Target, DEHA2F13706p: MGRKLISSGSTFEKEIGYSRAVVVGEMVFVSGTTGYDYTTMEISDNVIEQADQTIRNIENALVEAGSCLQDVVKVTYILPDASEFERCWPTLRKYFGNIKPAATMISAKLADISMKIEIEVIALKVH

Starting nanobody, numbered sequentially like the target: QVQLQESGGGLVQPGGSLRLSCAASGRTSGKLAMSWFRQAPGKEREFVATALYSGDSTFYADSVQGRFTVSRDNAKNTVYLQMNSLKPEDTAVYYCAIGPPFSPSYDAAYWGQGTQVTVSS

Folding the sequences together gives this model.
Amino acid sequence: MGRKLISSGSTFEKEIGYSRAVVVGEMVFVSGTTGYDYTTMEISDNVIEQADQTIRNIENALVEAGSCLQDVVKVTYILPDASEFERCWPTLRKYFGNIKPAATMISAKLADISMKIEIEVIALKVH
Amino acid sequence: QVQLQESGGGLVQPGGSLRLSCAASGRTSGKLAMSWFRQAPGKEREFVATALYSGDSTFYADSVQGRFTVSRDNAKNTVYLQMNSLKPEDTAVYYCAIGPPFSPSYDAAYWGQGTQVTVSS
């Protein structure tokens, strides 16, 4: 059983040595993702909008890996400002409310001050 | 549309220094990373250094760590590369690039035309 690497062709993926996602058997591990809109090269100043864009970016990676948001079993939320997490709840509920993955939230600095939330997921593909 | 203009390349002796600049003009609608890449003749383009939007987060290829320093001036939309202790293997065309950090697509970055750096005795 080998691993399948999902790459977006990003320069940083090559230079740092990471993949957009990794598929091992039925498991999909999606790298930590932030709220940039890669079609406009924008990131919102609003954590709620960043959370929405982040989950849509994650969904795209899952689809490329042959999976979907319904397959997510674990989610980790990372916010530099823990007080902003509650503002994201309606958005998180929109995407995960019926899926109910195991969840962790931590507060930590992210790679750049413009990033207000980073999300990573693990999915288990189900037929 | 964003246009990138590199400058500061040239001929220098081993052990010397050069400072590259790359100014972004035109409209940018995001808080983007600014990076330097280089391509020597017959080789693939390789990463050199990047500065994230705040400038607090920088990182470097192993081959240039400790010799090169990347910095940026967000008011001028300009990134700089201070290259010290230059070696013949640093000879390359140096390209500036701007795009979202950790972008999922190579197409999400804008590239400059490049500036030649030649390190020769």
């Amino acid at each position: 059983m080998g691993r399948k690497l999902i790459s977006s062709g990003s320069t940083f993926e090559k230079e740092i040595g990471y993949s957009r996602a990794v598929v091992v058997g039925e498991m999909v591990f999606v790298s930590g993702t932030t709220g940039y809109d890669y079609t406009t090269m924008e990131i919102s100043d609003n954590v709620i909008e960043q959370a929405d864009q982040t989950i849509r970016n994650i969904e795209n990676a899952l689809v490329e890996a042959g999976s979907c948001l319904q397959d997510v079993v674990k989610v980790t939320y990372i916010l530099p400002d823990a007080s902003e997490f509650e503002r994201c709840w309606p958005t998180l509920r929109k995407y995960f409310g019926n899926i109910k993955p195991a969840a962790t939230m931590i507060s930590a600095k992210l790679a750049d001050i413009s990033m207000k939330i980073e999300i990573e997921v693990i999915a288990l593909k189900v037929h | 549309q964003v246009q990138l203009q590199e400058s500061g390349g040239g001929l220098v002796q081993p052990g010397g220094s050069l400072r590259l600049s790359c100014a972004a003009s035109g409209r940018t609608s995001g808080k983007l990373a600014m990076s330097w890449f280089r391509q020597a003749p017959g080789k693939e383009r390789e990463f050199v250094a990047t500065a994230l939007y705040s400038g607090d987060s920088t990182f470097y290829a192993d081959s240039v760590q400790g010799r090169f320093t990347v910095s940026r001036d967000n008011a001028k939309n300009t990134v700089y590369l201070q290259m010290n202790s230059l070696k013949p293997e640093d000879t390359a065309v140096y390209y500036c690039a701007i795009g979202p950090p950790f972008s999922p697509s190579y197409d999400a970055a804008y590239w400059g035309q490049g500036t030649q750096v030649t390190v020769s005795s």

Every structure and binding outcome here comes from a prediction, and none was measured.

The model suggested that the first trial, S to A at position 54, P to F at 100 and F to K at 102, left the nanobody's affinity lower than before. In the starting design, binder P100 lay against target Y36, Y38 and M41, binder F102 against target F12 and I16, and binder S54 contacted target D112 and I113. The variant could not be placed reliably. A charged lysine in a hydrophobic site was a plausible problem, though not an isolated one. The start remained the parent sequence, the design on which further edits were made.

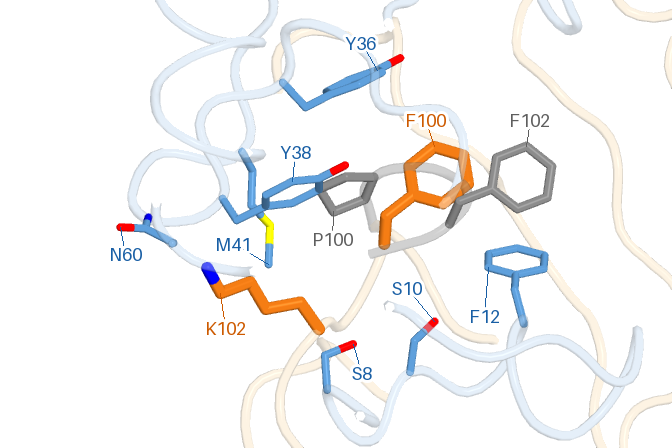
F to K at 102 and P to F at 100, overlaid on the earlier pose, with old side chains gray, new ones orange and target residues, including F12, Y36, Y38 and M41, blue. Throughout, dashed lines are the polar contacts of just the one model drawn; some don't hold up in repeat predictions, and the text doesn't count them.

Owing to P to L at position 101 and Y to F at 110, the modelled complex weakened. Binder P101 had rested on target Y36 and M115, and binder Y110 on target M41. No dependable binding mode emerged afterward. Losing proline may have loosened the CDR3 loop, although the missing tyrosine hydroxyl could also have mattered. Neither edit was kept.

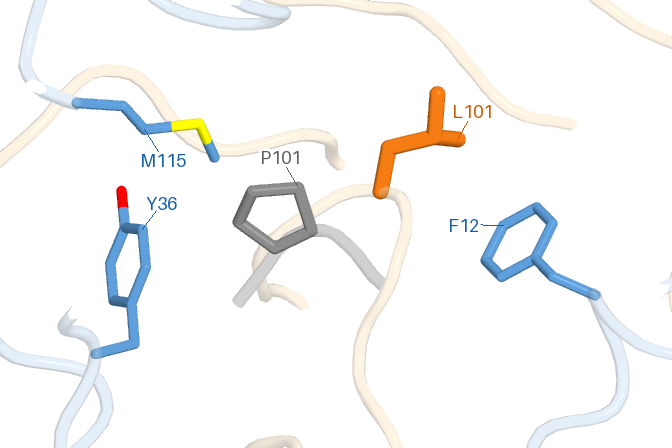
P to L at 101, with target F12, Y36 and M115.

The next trial looked at L to R at position 52 and F to R at 102, and the predicted call was reduced binding. Binder L52 had packed against target A111 and D112, and binder F102 against target F12 and I16. Both edits replaced hydrophobic packing groups with long, charged ones, a likely mismatch, but the new pose was too uncertain to check. The parent sequence stood.

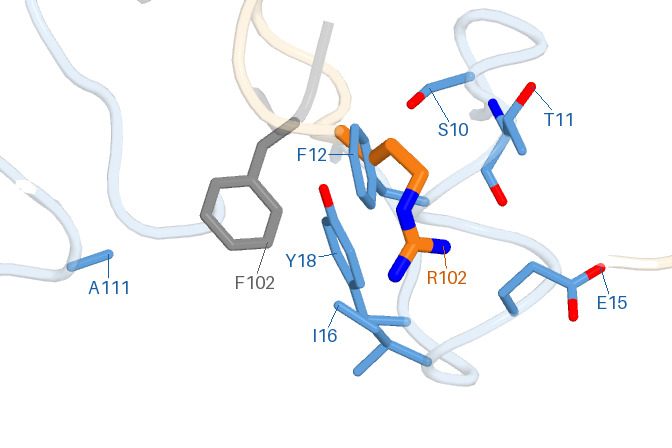
F to R at 102, overlaid on the earlier pose, with target F12, E15, I16 and Y18.

The predicted outcome of K to N at position 31 and F to H at 59 was a loss of binding, and both were dropped. Binder K31, in CDR1, had formed a salt bridge with target D45, a backbone hydrogen bond to Y36 and a packing contact with S114. Binder F59 had no consistent partner. The variant's placement was unresolved, but the shorter, neutral asparagine could not have supplied that salt bridge.

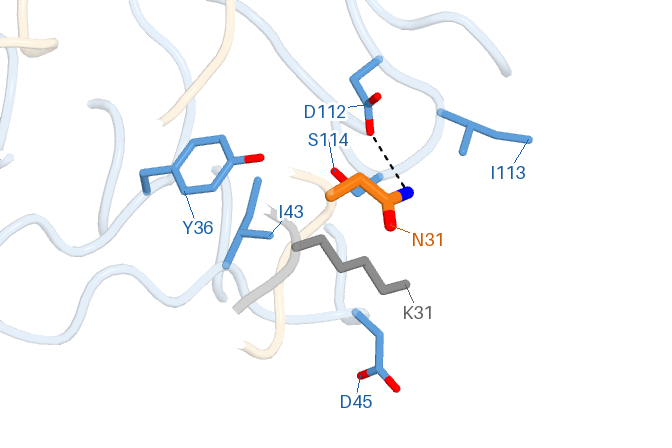
K to N at 31, with target Y36, I43, D45 and S114.

According to the model, S to K at position 29 and Y to H at 53 lowered affinity. Binder S29 had hydrogen-bonded to target E42, and binder Y53 had a backbone hydrogen bond to target D112. Lysine near a glutamate looked reasonable on charge alone, and without a trustworthy pose the loss went unexplained. The parent sequence was unchanged.

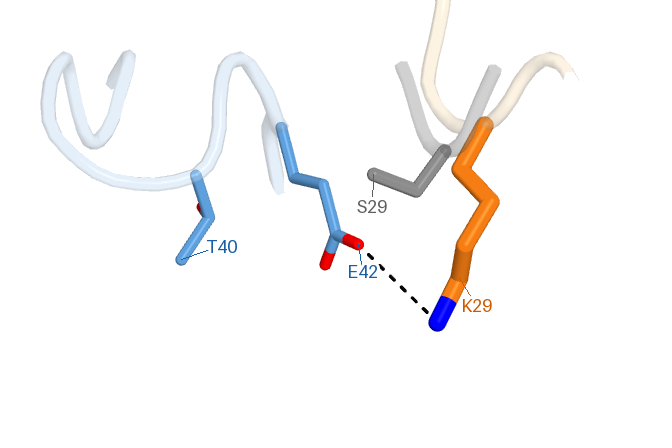
S to K at 29, with target T40 and E42.

With S to G at position 54 and P to I at 104, the predicted complex strengthened. Binder G54 kept the backbone hydrogen bond to target D112 but gave up serine's packing against I113. Binder P104 had a backbone hydrogen bond to target S8 and lay against R20 and Y38, whereas I104 found no regular partner. These losses did not explain the gain, though both edits may have given their loops useful freedom. This variant became the parent sequence.

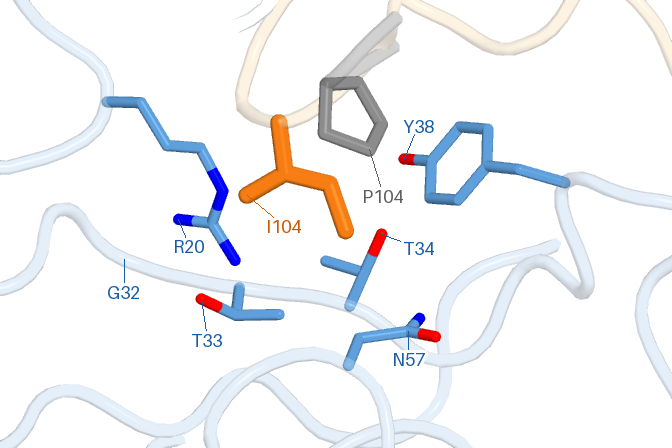
P to I at 104, with the old binder overlaid on the new pose near target R20, T34 and Y38.

For P to F at position 100 and Y to M at 106, the predicted call was sharply reduced binding, so neither was retained. Binder P100 had fitted against target Y36, Y38 and M41, while binder Y106 had no persistent contact in this parent sequence. As in the earlier trial containing F100, no reliable pose emerged, suggesting that this patch suited a compact, rigid ring better than a large aromatic one.

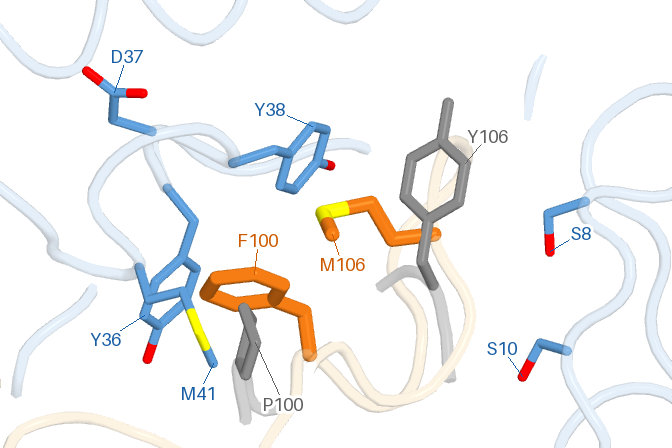
P to F at 100 and Y to M at 106, with target S8, S10, Y36, Y38 and M41.

The computed result of S to T at position 29 and F to S at 102 was a loss of binding. Binder T29 lost serine's hold on target E42. Binder F102 had packed against target F12 and I16 with a backbone hydrogen bond to Y18, but S102 only grazed Y18. Binder Y106 picked up target F12, apparently too little compensation for a small polar residue replacing the ring. Both edits were discarded.

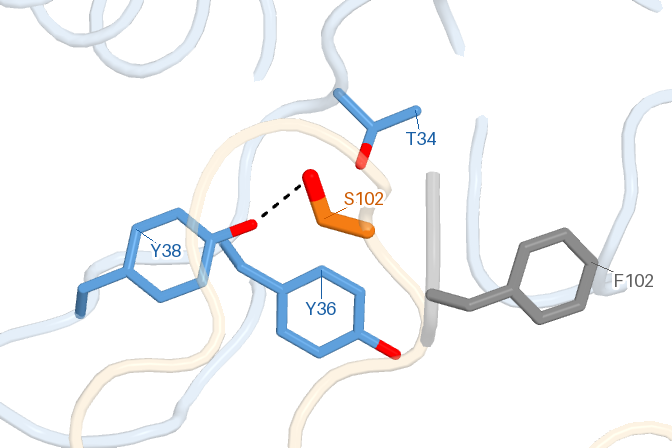
F to S at 102, with the old binder overlaid on the new pose near target T34, Y36 and Y38.

The model suggested that I to K at position 98 and P to W at 101 left affinity lower. Binder position 98 had no stable target contact either way. Binder W101 traded proline's contacts with target Y36 and M115 for F12, which binder F102 no longer touched, so the bulky indole may have displaced its neighbor. New packing of binder K31 on target I43 and binder L32 on target Y36 was not enough, and the parent sequence stayed.

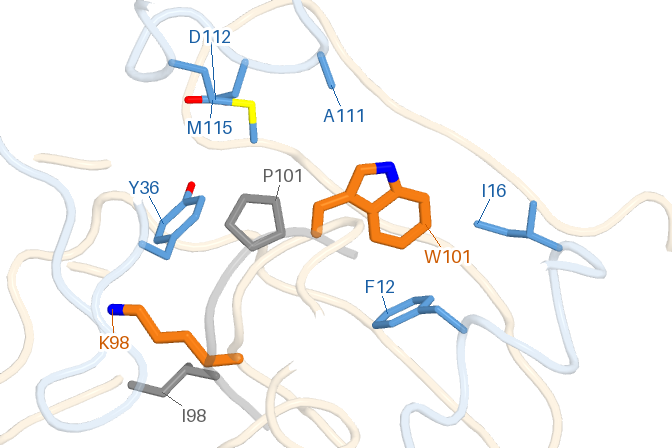
P to W at 101 and I to K at 98, with target F12, I16, Y36 and M115.

Owing to S to I at position 29, Y to K at 53 and S to T at 105, the modelled complex weakened greatly. Binder S29 and Y53 had hydrogen-bonded to target E42 and D112, respectively, and binder S105 had brushed target S10. Isoleucine removed a hydroxyl suited to glutamate, but with no credible pose the size of the loss was unexplained. None was carried forward.

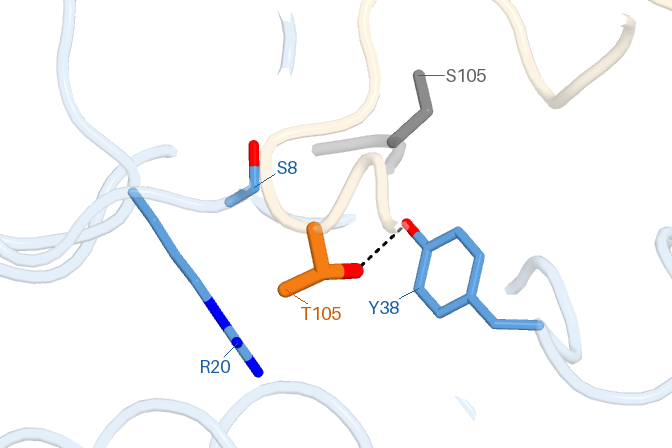
S to T at 105, with target S8, R20 and Y38.

Next came G to Y at position 30 and S to R at 35, predicted to reduce binding severely. Binder G30 had lightly touched target M41 and E42, as binder S35 had target F12. Both edits added considerable bulk, and arginine also brought charge near a hydrophobic ring. The variant could not be positioned with confidence and was set aside.

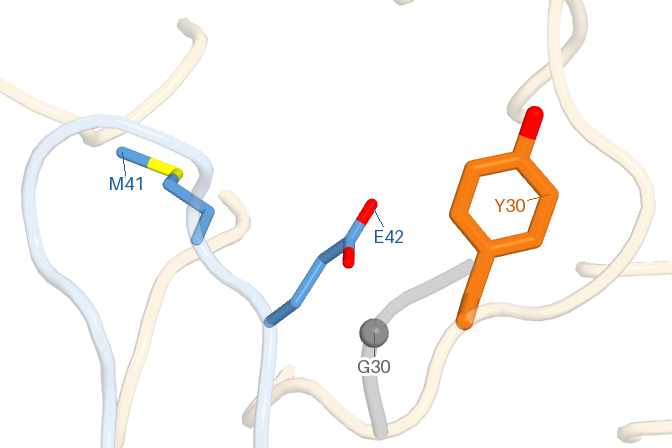
G to Y at 30, overlaid on the earlier pose, with target M41 and E42.

The predicted outcome of G to Y at position 30, T to I at 50 and S to R at 103 was a gain in binding, and all three entered the parent sequence. Binder I50 kept threonine's contact with target F12, now through a fully hydrophobic side chain. Where binder S103 had no regular partner, R103 packed against and hydrogen-bonded to target Y38, despite the like charge of target R20 nearby.

Binder Y30 made no lasting contact, but binder R27 gained a salt bridge to target E42 and hydrogen bonds to the backbone of T40 and M41. Meanwhile, binder S29 lost its bond to target E42, and binder L52 its packing on target D112. No single edit could be credited, although tolerance of Y30 here pointed to R35 as the previous trial's likelier problem.

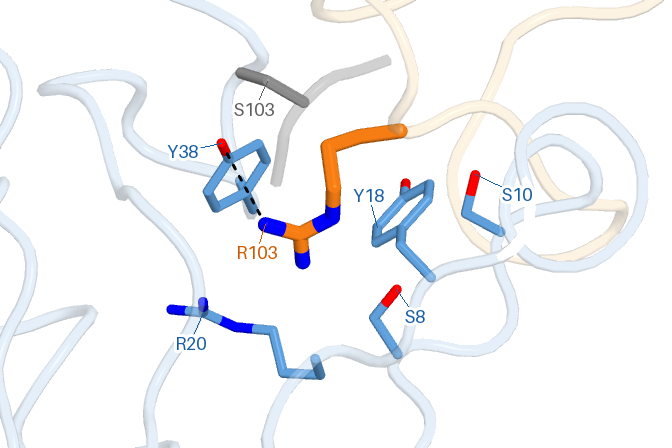
S to R at 103, with the old binder overlaid on the new pose near target S8, R20 and Y38.

The model indicated that S to P at position 57 and F to I at 102 left affinity far lower. Binder P57 lost serine's faint contact with target A111. Binder I102 retained a backbone hydrogen bond to target Y18 but lost the one to S10, along with the packing on F12 and I16. Hydrogen bonds from binder R103 to target Y38 and binder I104 to target T11, both present in the parent sequence, also vanished. Isoleucine's branched shape may have unsettled the loop, and the pair was rejected.

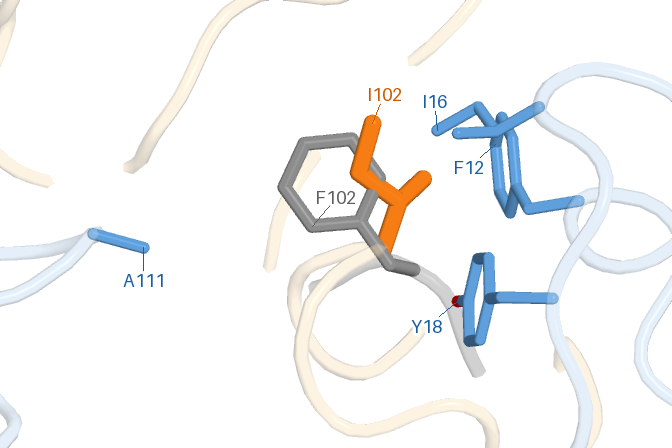
F to I at 102, with target F12, I16, Y18 and A111.

After S to N at position 29, Y to F at 53 and A to E at 108, the computed complex weakened. Binder F53 preserved the backbone hydrogen bond to target D112, while binder N29 lost a marginal contact with target E42. Binder A108 had skimmed target M41, and E108 merely added equally faint contacts with target S8 and Y38. Binder Y30 and R103 gained packing on target E42 and S8, respectively, but binder R27 lost its bonds to the backbone of target T40 and M41, possibly the greater cost. The parent sequence held.

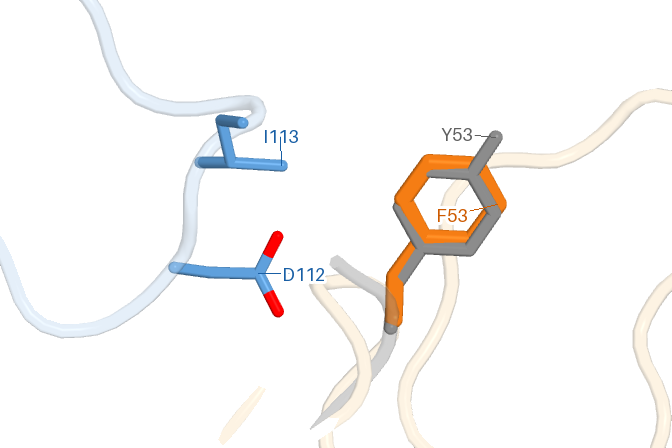
Y to F at 53, with target D112 and I113.

Another trial looked at R to D at position 27, I to F at 98 and F to L at 102, and the predicted call was much weaker binding. Binder D27 lost arginine's interactions with target T40, M41 and E42, as expected for a charge reversal near glutamate. Binder position 98 remained without a steady partner. Binder L102 kept the backbone hydrogen bonds and the contact with target F12 but no longer reached I16. Either loss could have contributed, and no edit was kept.

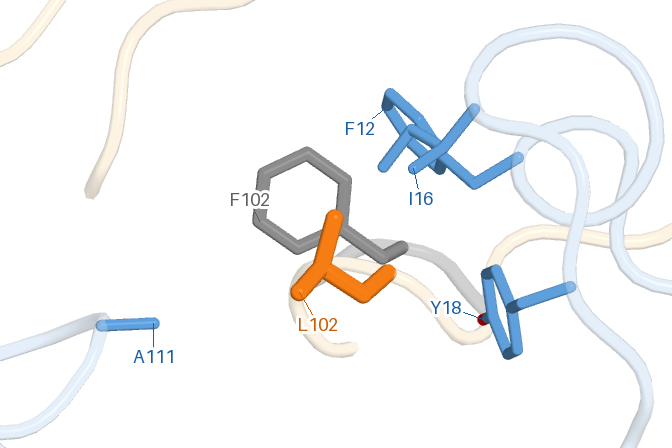
F to L at 102, with target F12, I16, Y18 and A111.

The modelled outcome of L to F at position 32, S to A at 57 and F to I at 102 was a large loss of binding. Binder L32 had sat against target Y36 and M41, and binder S57 had just reached target A111. No convincing pose was found. Crowding at 32 was possible, as was a repeat of the lost packing between binder position 102 and target F12 and I16. The parent sequence was retained.

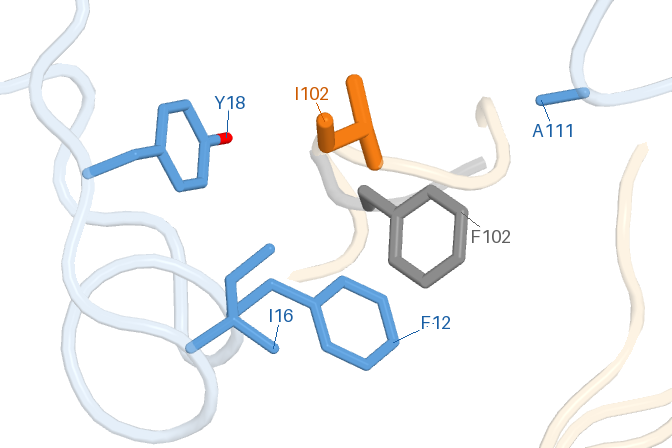
F to I at 102, shown beside target F12, I16, Y18 and A111.

The model suggested that R to S at position 103 and I to P at 104, both reversions to starting residues, lowered affinity. Binder S103 and P104 packed against target Y38 and made backbone hydrogen bonds to S10 and S8, respectively, while binder L52 regained target D112. However, arginine's hydrogen bond to target Y38 disappeared, as did isoleucine's backbone bonding to target T11 and packing on F12. Binder F37 also lost target F12, and binder F102 its bond to target S10. Proline's lack of a backbone NH may have contributed. R103 and I104 stayed.

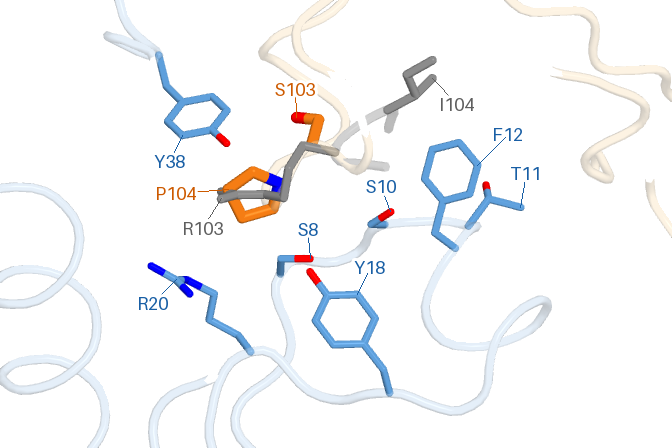
R to S at 103 and I to P at 104, with target S8, S10, T11, F12 and Y38.

Owing to A to P at position 108 and Y to N at 110, the predicted complex strengthened, and both edits were kept. Binder P108 lost alanine's slight contact with target M41, while binder N110 lay against M41 as tyrosine had. The new packing appeared elsewhere: binder R27 on target M41, binder P101 on target D112 and binder Y106 on target T11. The benefit may therefore have been indirect, perhaps through the shape of the CDR3 base.

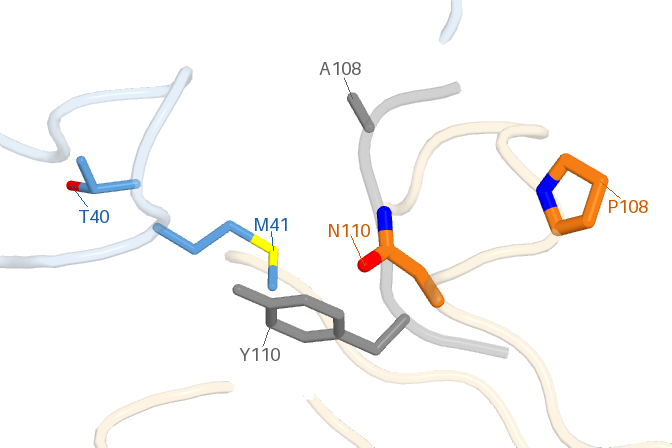
Y to N at 110 and A to P at 108, with target T40 and M41.

That variant was the best overall, with a confidently modelled interface and far better predicted binding than the start. It carried G to Y at 30, T to I at 50, S to G at 54, S to R at 103, P to I at 104, A to P at 108 and Y to N at 110.

Final nanobody: QVQLQESGGGLVQPGGSLRLSCAASGRTSYKLAMSWFRQAPGKEREFVAIALYGGDSTFYADSVQGRFTVSRDNAKNTVYLQMNSLKPEDTAVYYCAIGPPFRISYDPANWGQGTQVTVSS

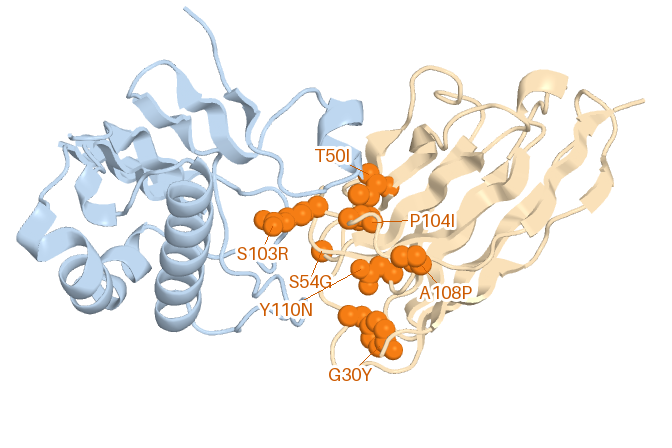
The whole final complex, with the target pale blue, the binder pale orange and side chains that differ from the start as orange spheres.

Overall, the predictions favored hydrophobic cover for the target's helical F12, supplied by binder F37, F47, I50, F102 and I104. Phenylalanine at binder position 102 also reached target I16. Every variant replacing it did worse, whether with a charged, small or aliphatic residue, though always alongside other edits. The target surface of Y36, Y38, M41 and M115 appeared to suit compact prolines at binder positions 100 and 101, leucine at 32 and a long hydrogen-bonding arginine at 103.

Around that core, the predictions favored positive binder residues facing target acids, R27 at E42 and K31 at D45, and the final model also paired binder E44 with target K14. Backbone hydrogen bonds tied binder positions 53 and 54 to target D112, and positions 102 and 104 to target S10, Y18 and T11. Judging from these combined edits, the things to avoid in the binder were bulk at 100 or 101, loss of the ring at 102, loss of positive charge at 27 or 31, arginine at 35, and a return to serine and proline at 103 and 104.